The target was a phage protein from Gammaproteobacteria, possibly a single domain of it: MSTAINDVIAERQRQHSVKGYSTQHDDTYVGNELAAAAISYIEPMEAENYWPADWHDGCFKPKDYRRNLVKAAALLLAEIERLDRAQGGDDA

The starting design was a 94-residue minibinder: PLLSPEEVLREIEEFLEEFEGEVLNYIGAASIQYQIRMRVEPYMSSEIREKFDEGLDEVYEELLKEISKNGGKISSEEAAEIFLKEYRKALAKV

Predicted starting complex, target first:
């Protein structure tokens, strides 16, 4: 079983259950905030240009590059899931 | 080649000397912290990296505390004091 895939799944679950990154909360992100946060972790030196303005800044805690990529991948999964719900539902 | 804890701290100090006269928000300070990591990461042993990560956790906590106290801002000099204080403390445990 791939360690990378398992790490991303675990991080996605952690974000969903622990930090208030619920499905309902994610559905408020109509401005691509999840993707912008992912970009911030991929390239922390650009984070001032991408970290969502309405998010708590202290949630942004870049670590080593591999861990940052795991966090970014989990955020991108959350964005894809948001888009899937938006397409499959009668509301946004 | 790998550096000693003292040599890692010296690299951090030299890097931070280039950041004078700026006012940062938390995101900007976190970006500078990551630049520190990029500078020293190739030279850290596993043991030093572990202690660096412990210091990093304290850096983020202290940055948030100081920035909250200062209305969302921190000078580059104040941020550097936090970085050096926490990394010196953490790396002394190596």

The site lay mostly on target loops, between Pro44 and Asp64. The binder's second helix ran across it, meeting nonpolar target residues such as Met45, Trp51 and Phe60, while its third helix followed the stretch from target Gly58 to Lys63. Every structure and binding verdict here came from computation, not from experiment. Mutations always refer to the binder, and each trial was built on and compared with the best design so far, the incumbent.

Trial 1 was G28L+R37K. Binder Gly28 had grazed target Glu48, and binder Arg37 had rested against target Lys63 and Asp64. The model judged the pair less likely to bind. The leucine packed on Glu48 and the lysine kept the arginine's partners, but binder Tyr26 lost its packing on target Phe60. Neither mutation could be blamed alone.

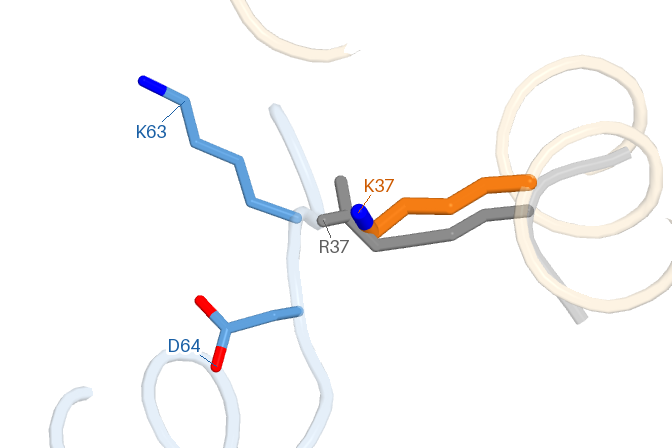
R37K beside target Lys63 and Asp64, with the old side chain gray, the new one orange and target residues blue. These views use one predicted model apiece and draw its polar contacts as dashes; the text goes by what most predictions agree on, which may be fewer bonds.

Trial 2, A30R+L56M, changed an alanine lying against target Phe60 and Pro62 and a leucine touching target Lys63. Binding became far less likely, by the model. No reliable pose emerged, possibly because arginine could not fit where a methyl group had sat.

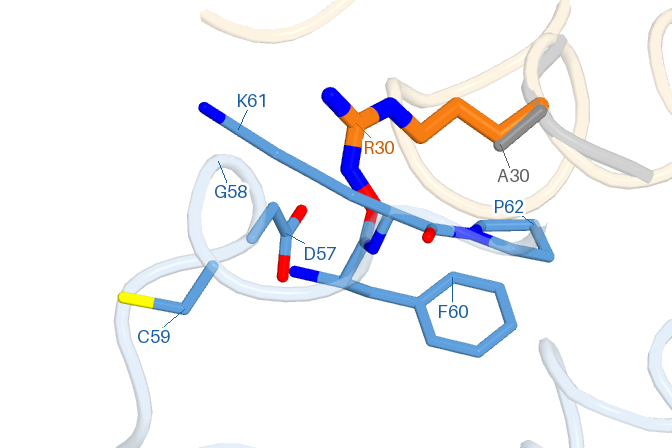
A30R with the target stretch from Asp57 to Pro62.

Trial 3, A30G, removed that methyl group from beside target Phe60 and Pro62. The design was predicted less likely to bind. Glycine only brushed Pro62, so it probably left a gap, and its flexibility may also have loosened the helix.

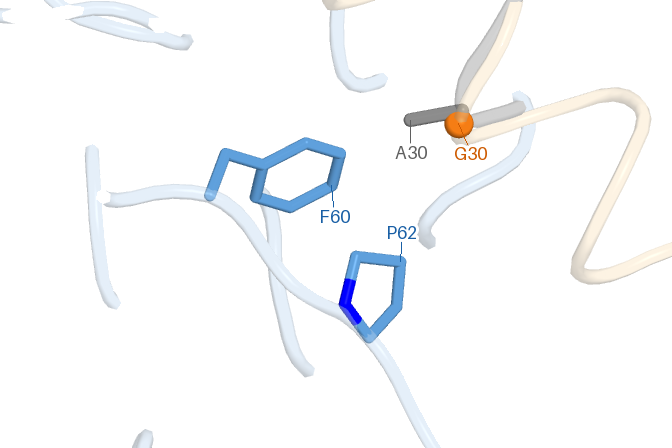
A30G beside target Phe60 and Pro62.

In trial 4, Y26K replaced a tyrosine that covered target Asp57, Gly58 and Phe60 and hydrogen-bonded to the Phe60 backbone. The model found it less likely to bind. Lysine merely skimmed target His56, Asp57 and Gly58, suggesting that a positive charge near an aspartate could not replace the ring's packing and hydrogen bond.

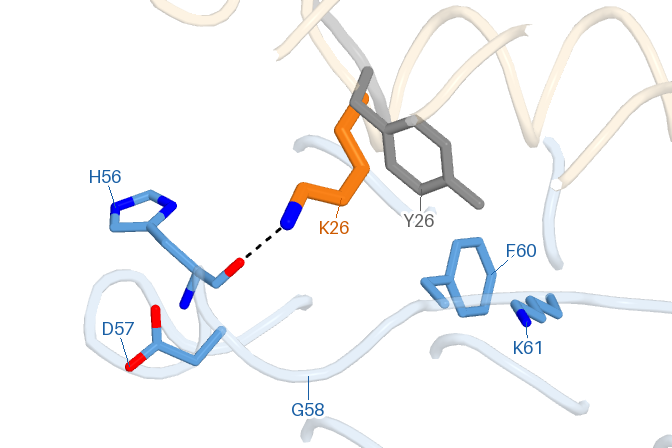
Y26K with target His56, Asp57, Gly58, Phe60 and Lys61.

Trial 5, Y60D, altered a tyrosine that lay on target Lys61 and Pro62 and hydrogen-bonded to the Pro62 backbone. This variant was far less likely to bind, according to the model. Aspartate hardly reached Lys61, and binder Tyr26 stopped packing on target Phe60. The short acid apparently could not span the space the ring had filled.

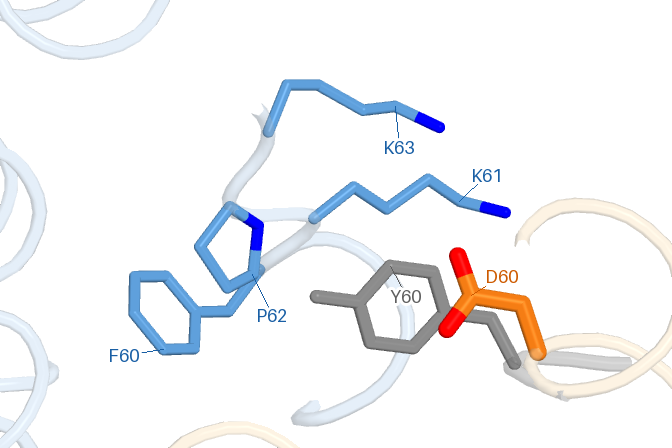
Y60D beside target Phe60, Lys61, Pro62 and Lys63.

Trial 6 made I27H, at an isoleucine nestled among target Ala47, Glu48, Trp51, Asp57 and Phe60. The modelled likelihood of binding was about unchanged, and the incumbent stayed. Histidine kept the same partners. Binder Asn25 gained a hydrogen bond to target Glu48 while binder Ser31 lost one to target Pro44, and nearby packing shifted, so gains and losses may have cancelled.

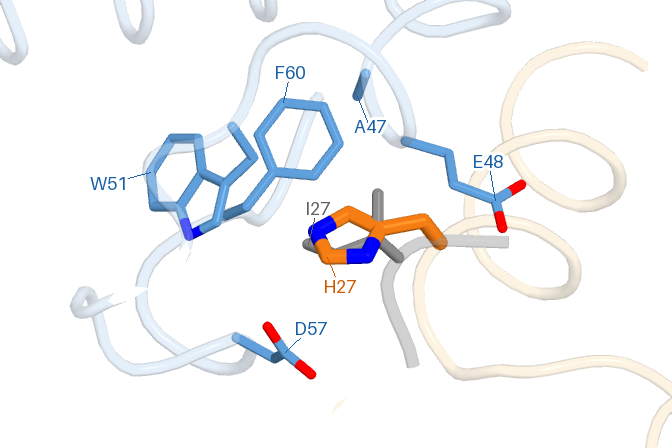
I27H among target Ala47, Glu48, Trp51, Asp57 and Phe60.

Trial 7, S31W, replaced the serine that hydrogen-bonded to the backbone of target Pro44. The model rated binding less likely. Tryptophan lay against target Pro44 and Met45, but binder Gln35 lost its contact with Met45, and binder Arg37 its contact with target Lys63. The large ring may have disturbed its neighbours' fit.

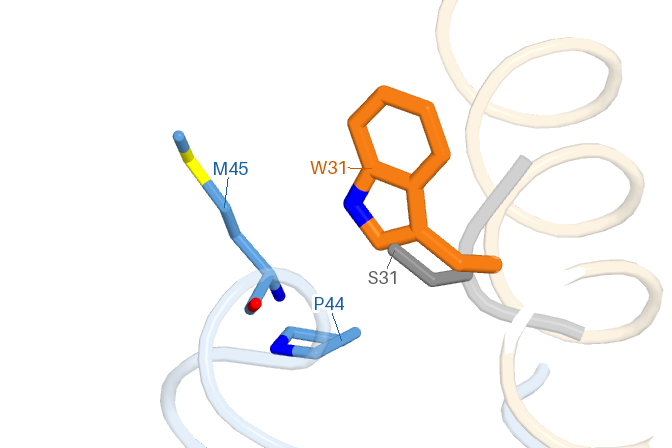
S31W beside target Pro44 and Met45.

Trial 8, A30G+D53E, changed the alanine on target Phe60 and Pro62 along with an aspartate that had no steady target partner. The result was less likely to bind, by the model. Glycine scarcely met Pro62, glutamate scarcely met target Lys63, and binder Tyr26 and Leu56 lost packing. A new hydrogen bond from binder Arg37 to the Lys63 backbone apparently did not offset the cost already seen for A30G.

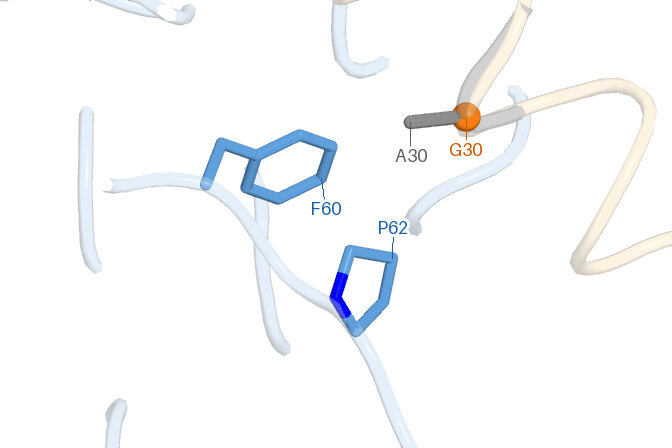
A30G with target Phe60 and Pro62.

Trial 9, L56I+L64D, replaced leucines that touched target Lys63 and Gly58, respectively. The model found this design more likely to bind, and it became the incumbent, carrying both mutations forward. Isoleucine still packed on Lys63, while the new aspartate lightly touched target His56 and Gly58. Binder Arg37 lost its contact with Lys63, and binder Asp53 came near the like-charged target Asp64. These contacts did not explain the gain, and neither mutation was tested alone.

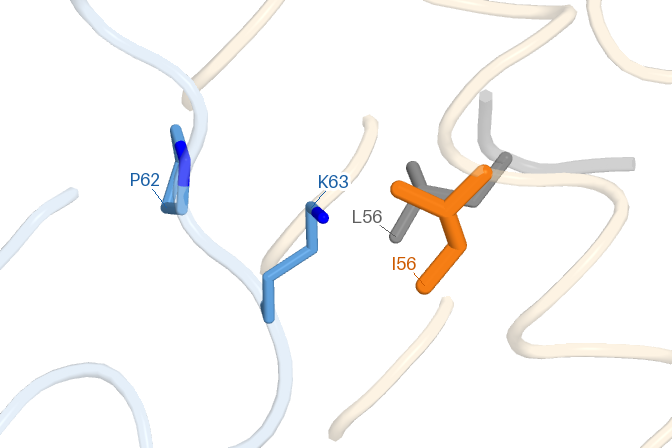
L56I beside target Pro62 and Lys63.

Trial 10 was R37H+D64R. The arginine had packed on target Asp64, and the binder's own Asp64 had grazed target His56 and Gly58. Binding was predicted to be less likely. Histidine met target Lys63 and Asp64, and binder Asp53 formed a salt bridge with target Arg67, but binder Arg64 found no steady partner. Either mutation could have caused the decline.

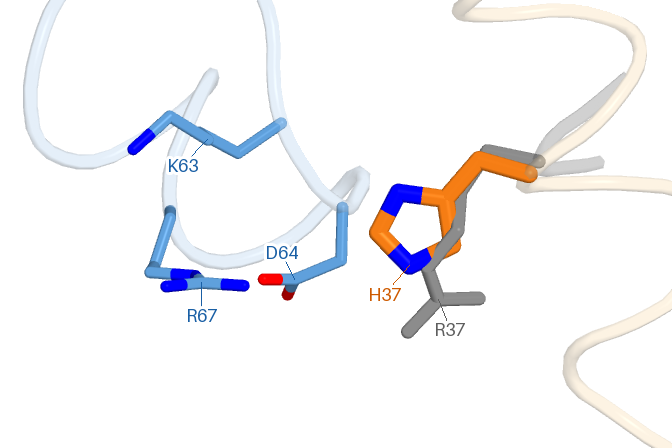
R37H with target Lys63, Asp64 and Arg67.

Trial 11 made R37K alone, at the arginine resting on target Asp64. By the model, it was less likely to bind. Lysine packed on target Lys63 instead, as did binder Asp53, while binder Ala30 lost target Pro62. Since the charge was preserved, arginine's reach or flat guanidinium group probably mattered.

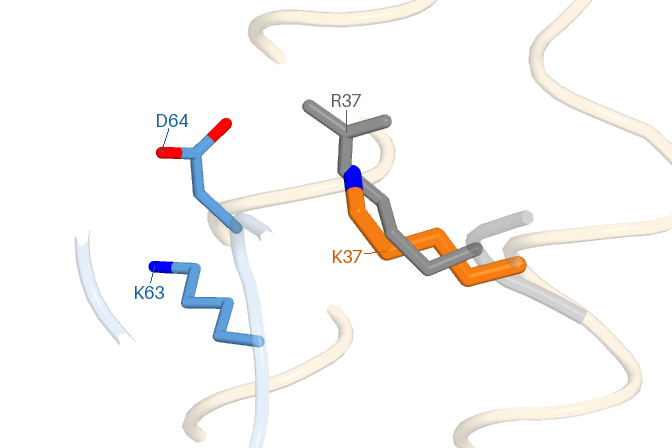
R37K beside target Lys63 and Asp64.

Trial 12, A30W+D64S, changed the alanine against target Phe60 and Pro62 and the aspartate near target His56 and Gly58. The model considered binding far less likely and gave no dependable pose. As with A30R, crowding at binder position 30 was a plausible cause, although both bulky replacements came with another mutation.

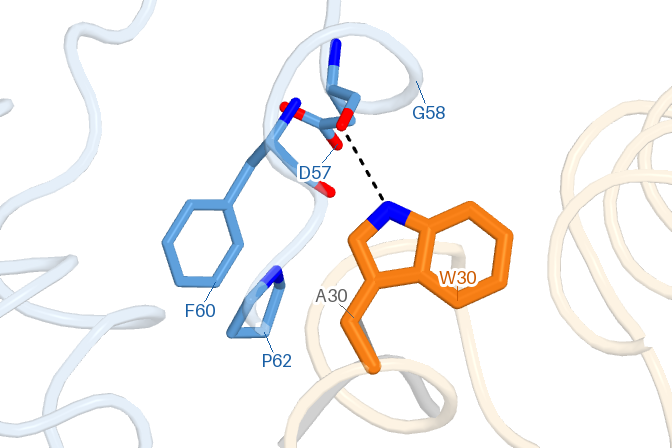
A30W with target Asp57, Gly58, Phe60 and Pro62.

Trial 13, I27K+G28Y, replaced the isoleucine in the patch around target Trp51 and Phe60 and the glycine that skimmed target Glu48. The design was about as likely to bind as the incumbent, by the model, and was not kept. Lysine gave up target Ala47 and Phe60 but formed a salt bridge with target Asp57, perhaps an even trade. The tyrosine made little contact with Glu48.

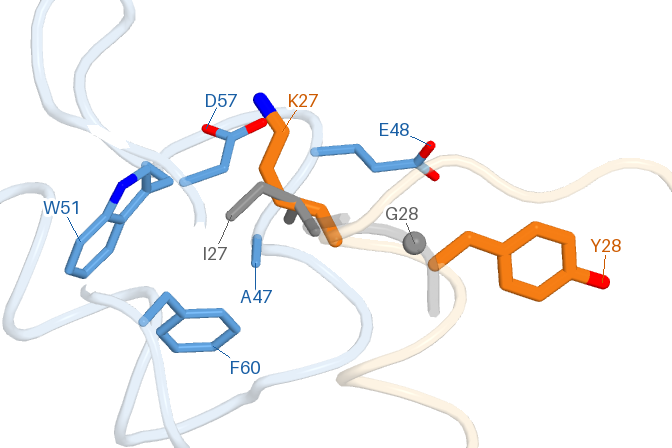
I27K+G28Y among target Ala47, Glu48, Trp51, Asp57 and Phe60.

Trial 14, I27K+D64K, changed the same isoleucine and the aspartate beside target His56 and Gly58. This combination came out less likely to bind in the model. Binder Lys27 again paired with target Asp57, while binder Lys64 packed on Gly58 close to target Lys61. Because I27K had been tolerated in the previous trial, repulsion between Lys64 and Lys61 was the likelier cause.

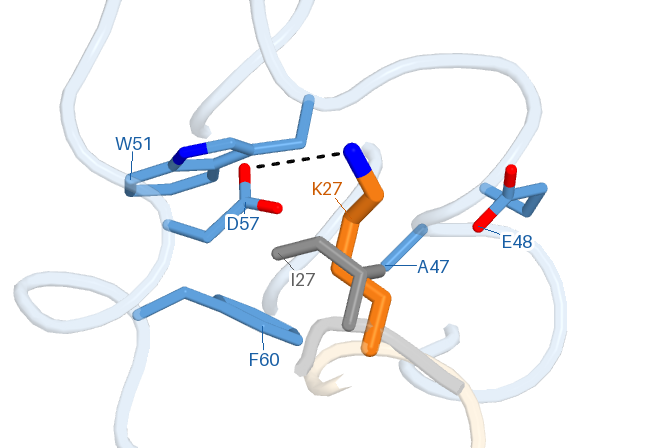
I27K with target Ala47, Glu48, Trp51, Asp57 and Phe60.

Trial 15, I56R+D57Y, replaced an isoleucine that packed on target Lys63 and an aspartate that formed a salt bridge with it. The prediction was that binding had become far less likely. No trustworthy pose remained, but removing the lysine's acidic partner while adding a positive charge beside it would be expected to hurt.

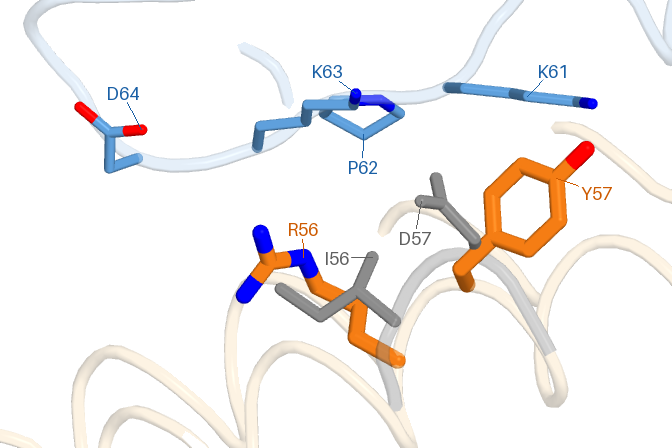
I56R+D57Y beside target Lys61, Pro62, Lys63 and Asp64.

Trial 16 applied Y60D to the current incumbent, removing the ring on target Lys61 and Pro62 and its hydrogen bond to the backbone. Once more the model rated the design far less likely to bind. This time it could not place the binder with confidence, supporting the idea that this tyrosine was an anchor.

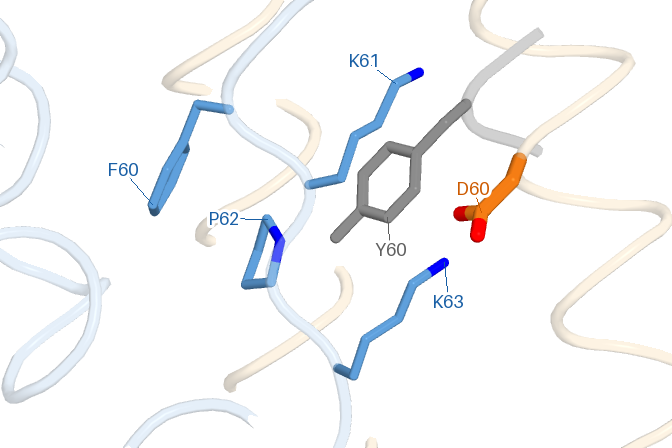
Y60D with target Phe60, Lys61, Pro62 and Lys63.

Trial 17, Y34I, changed a tyrosine that lay against target Pro44 and Pro62 in the incumbent. Binding was less likely, by the model. Isoleucine touched the same prolines, so the contacts offered no clear explanation, though aromatic rings often stack well on proline.

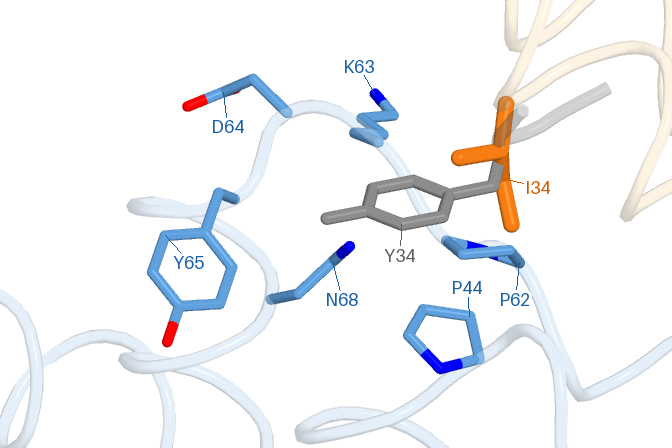
Y34I with target Pro44, Pro62, Lys63, Asp64, Tyr65 and Asn68.

Trial 18, S31I, replaced a serine that by now only brushed target Pro44 and Met45. The model judged the design more likely to bind, and it became the incumbent. Isoleucine packed on Met45. Unlike tryptophan, it left binder Gln35 in contact with that methionine too, suggesting that a medium-sized nonpolar side chain suited the space.

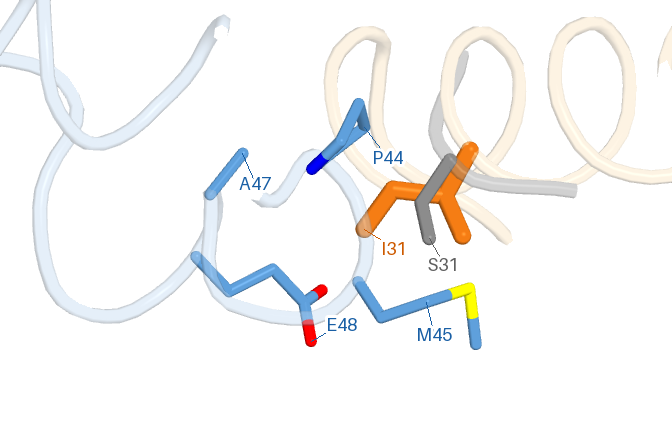
S31I beside target Pro44, Met45, Ala47 and Glu48.

The best design overall carried S31I+L56I+L64D: PLLSPEEVLREIEEFLEEFEGEVLNYIGAAIIQYQIRMRVEPYMSSEIREKFDEGIDEVYEELDKEISKNGGKISSEEAAEIFLKEYRKALAKV

By the model, it was far more likely to bind than the starting design. Its interface was predicted with confidence, and binder Asp64 now hydrogen-bonded to target His56.

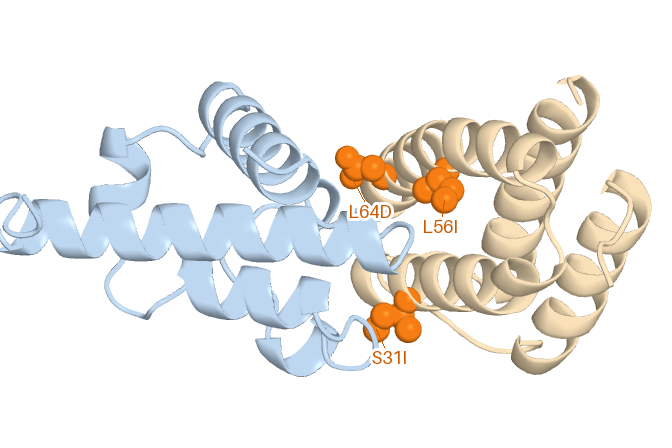
The final complex, with the target pale blue, the binder pale orange and the side chains of S31I+L56I+L64D as orange spheres.

Against this target, the predictions favored binder tyrosines at 26 and 60, each packing on the loop around target Phe60 and Pro62 and hydrogen-bonding to its backbone. On the binder's second helix, they preferred a small alanine at 30, a medium nonpolar residue at 31 against target Met45, tyrosine at 34 and arginine at 37. Binder position 27 was more permissive, accepting histidine or, alongside G28Y, lysine.

On the third helix, the favored arrangement met target Lys63 with a nonpolar residue at binder position 56 and an acid at 57. It also placed aspartate at binder position 64 near target His56, although that gain was seen only together with L56I. The predictions argued against losing the interface tyrosines, glycine at 30 and tryptophan at 31. Less certainly, since the mutations came in pairs, they also disfavored bulk at 30 and positive charge at 56 or 64.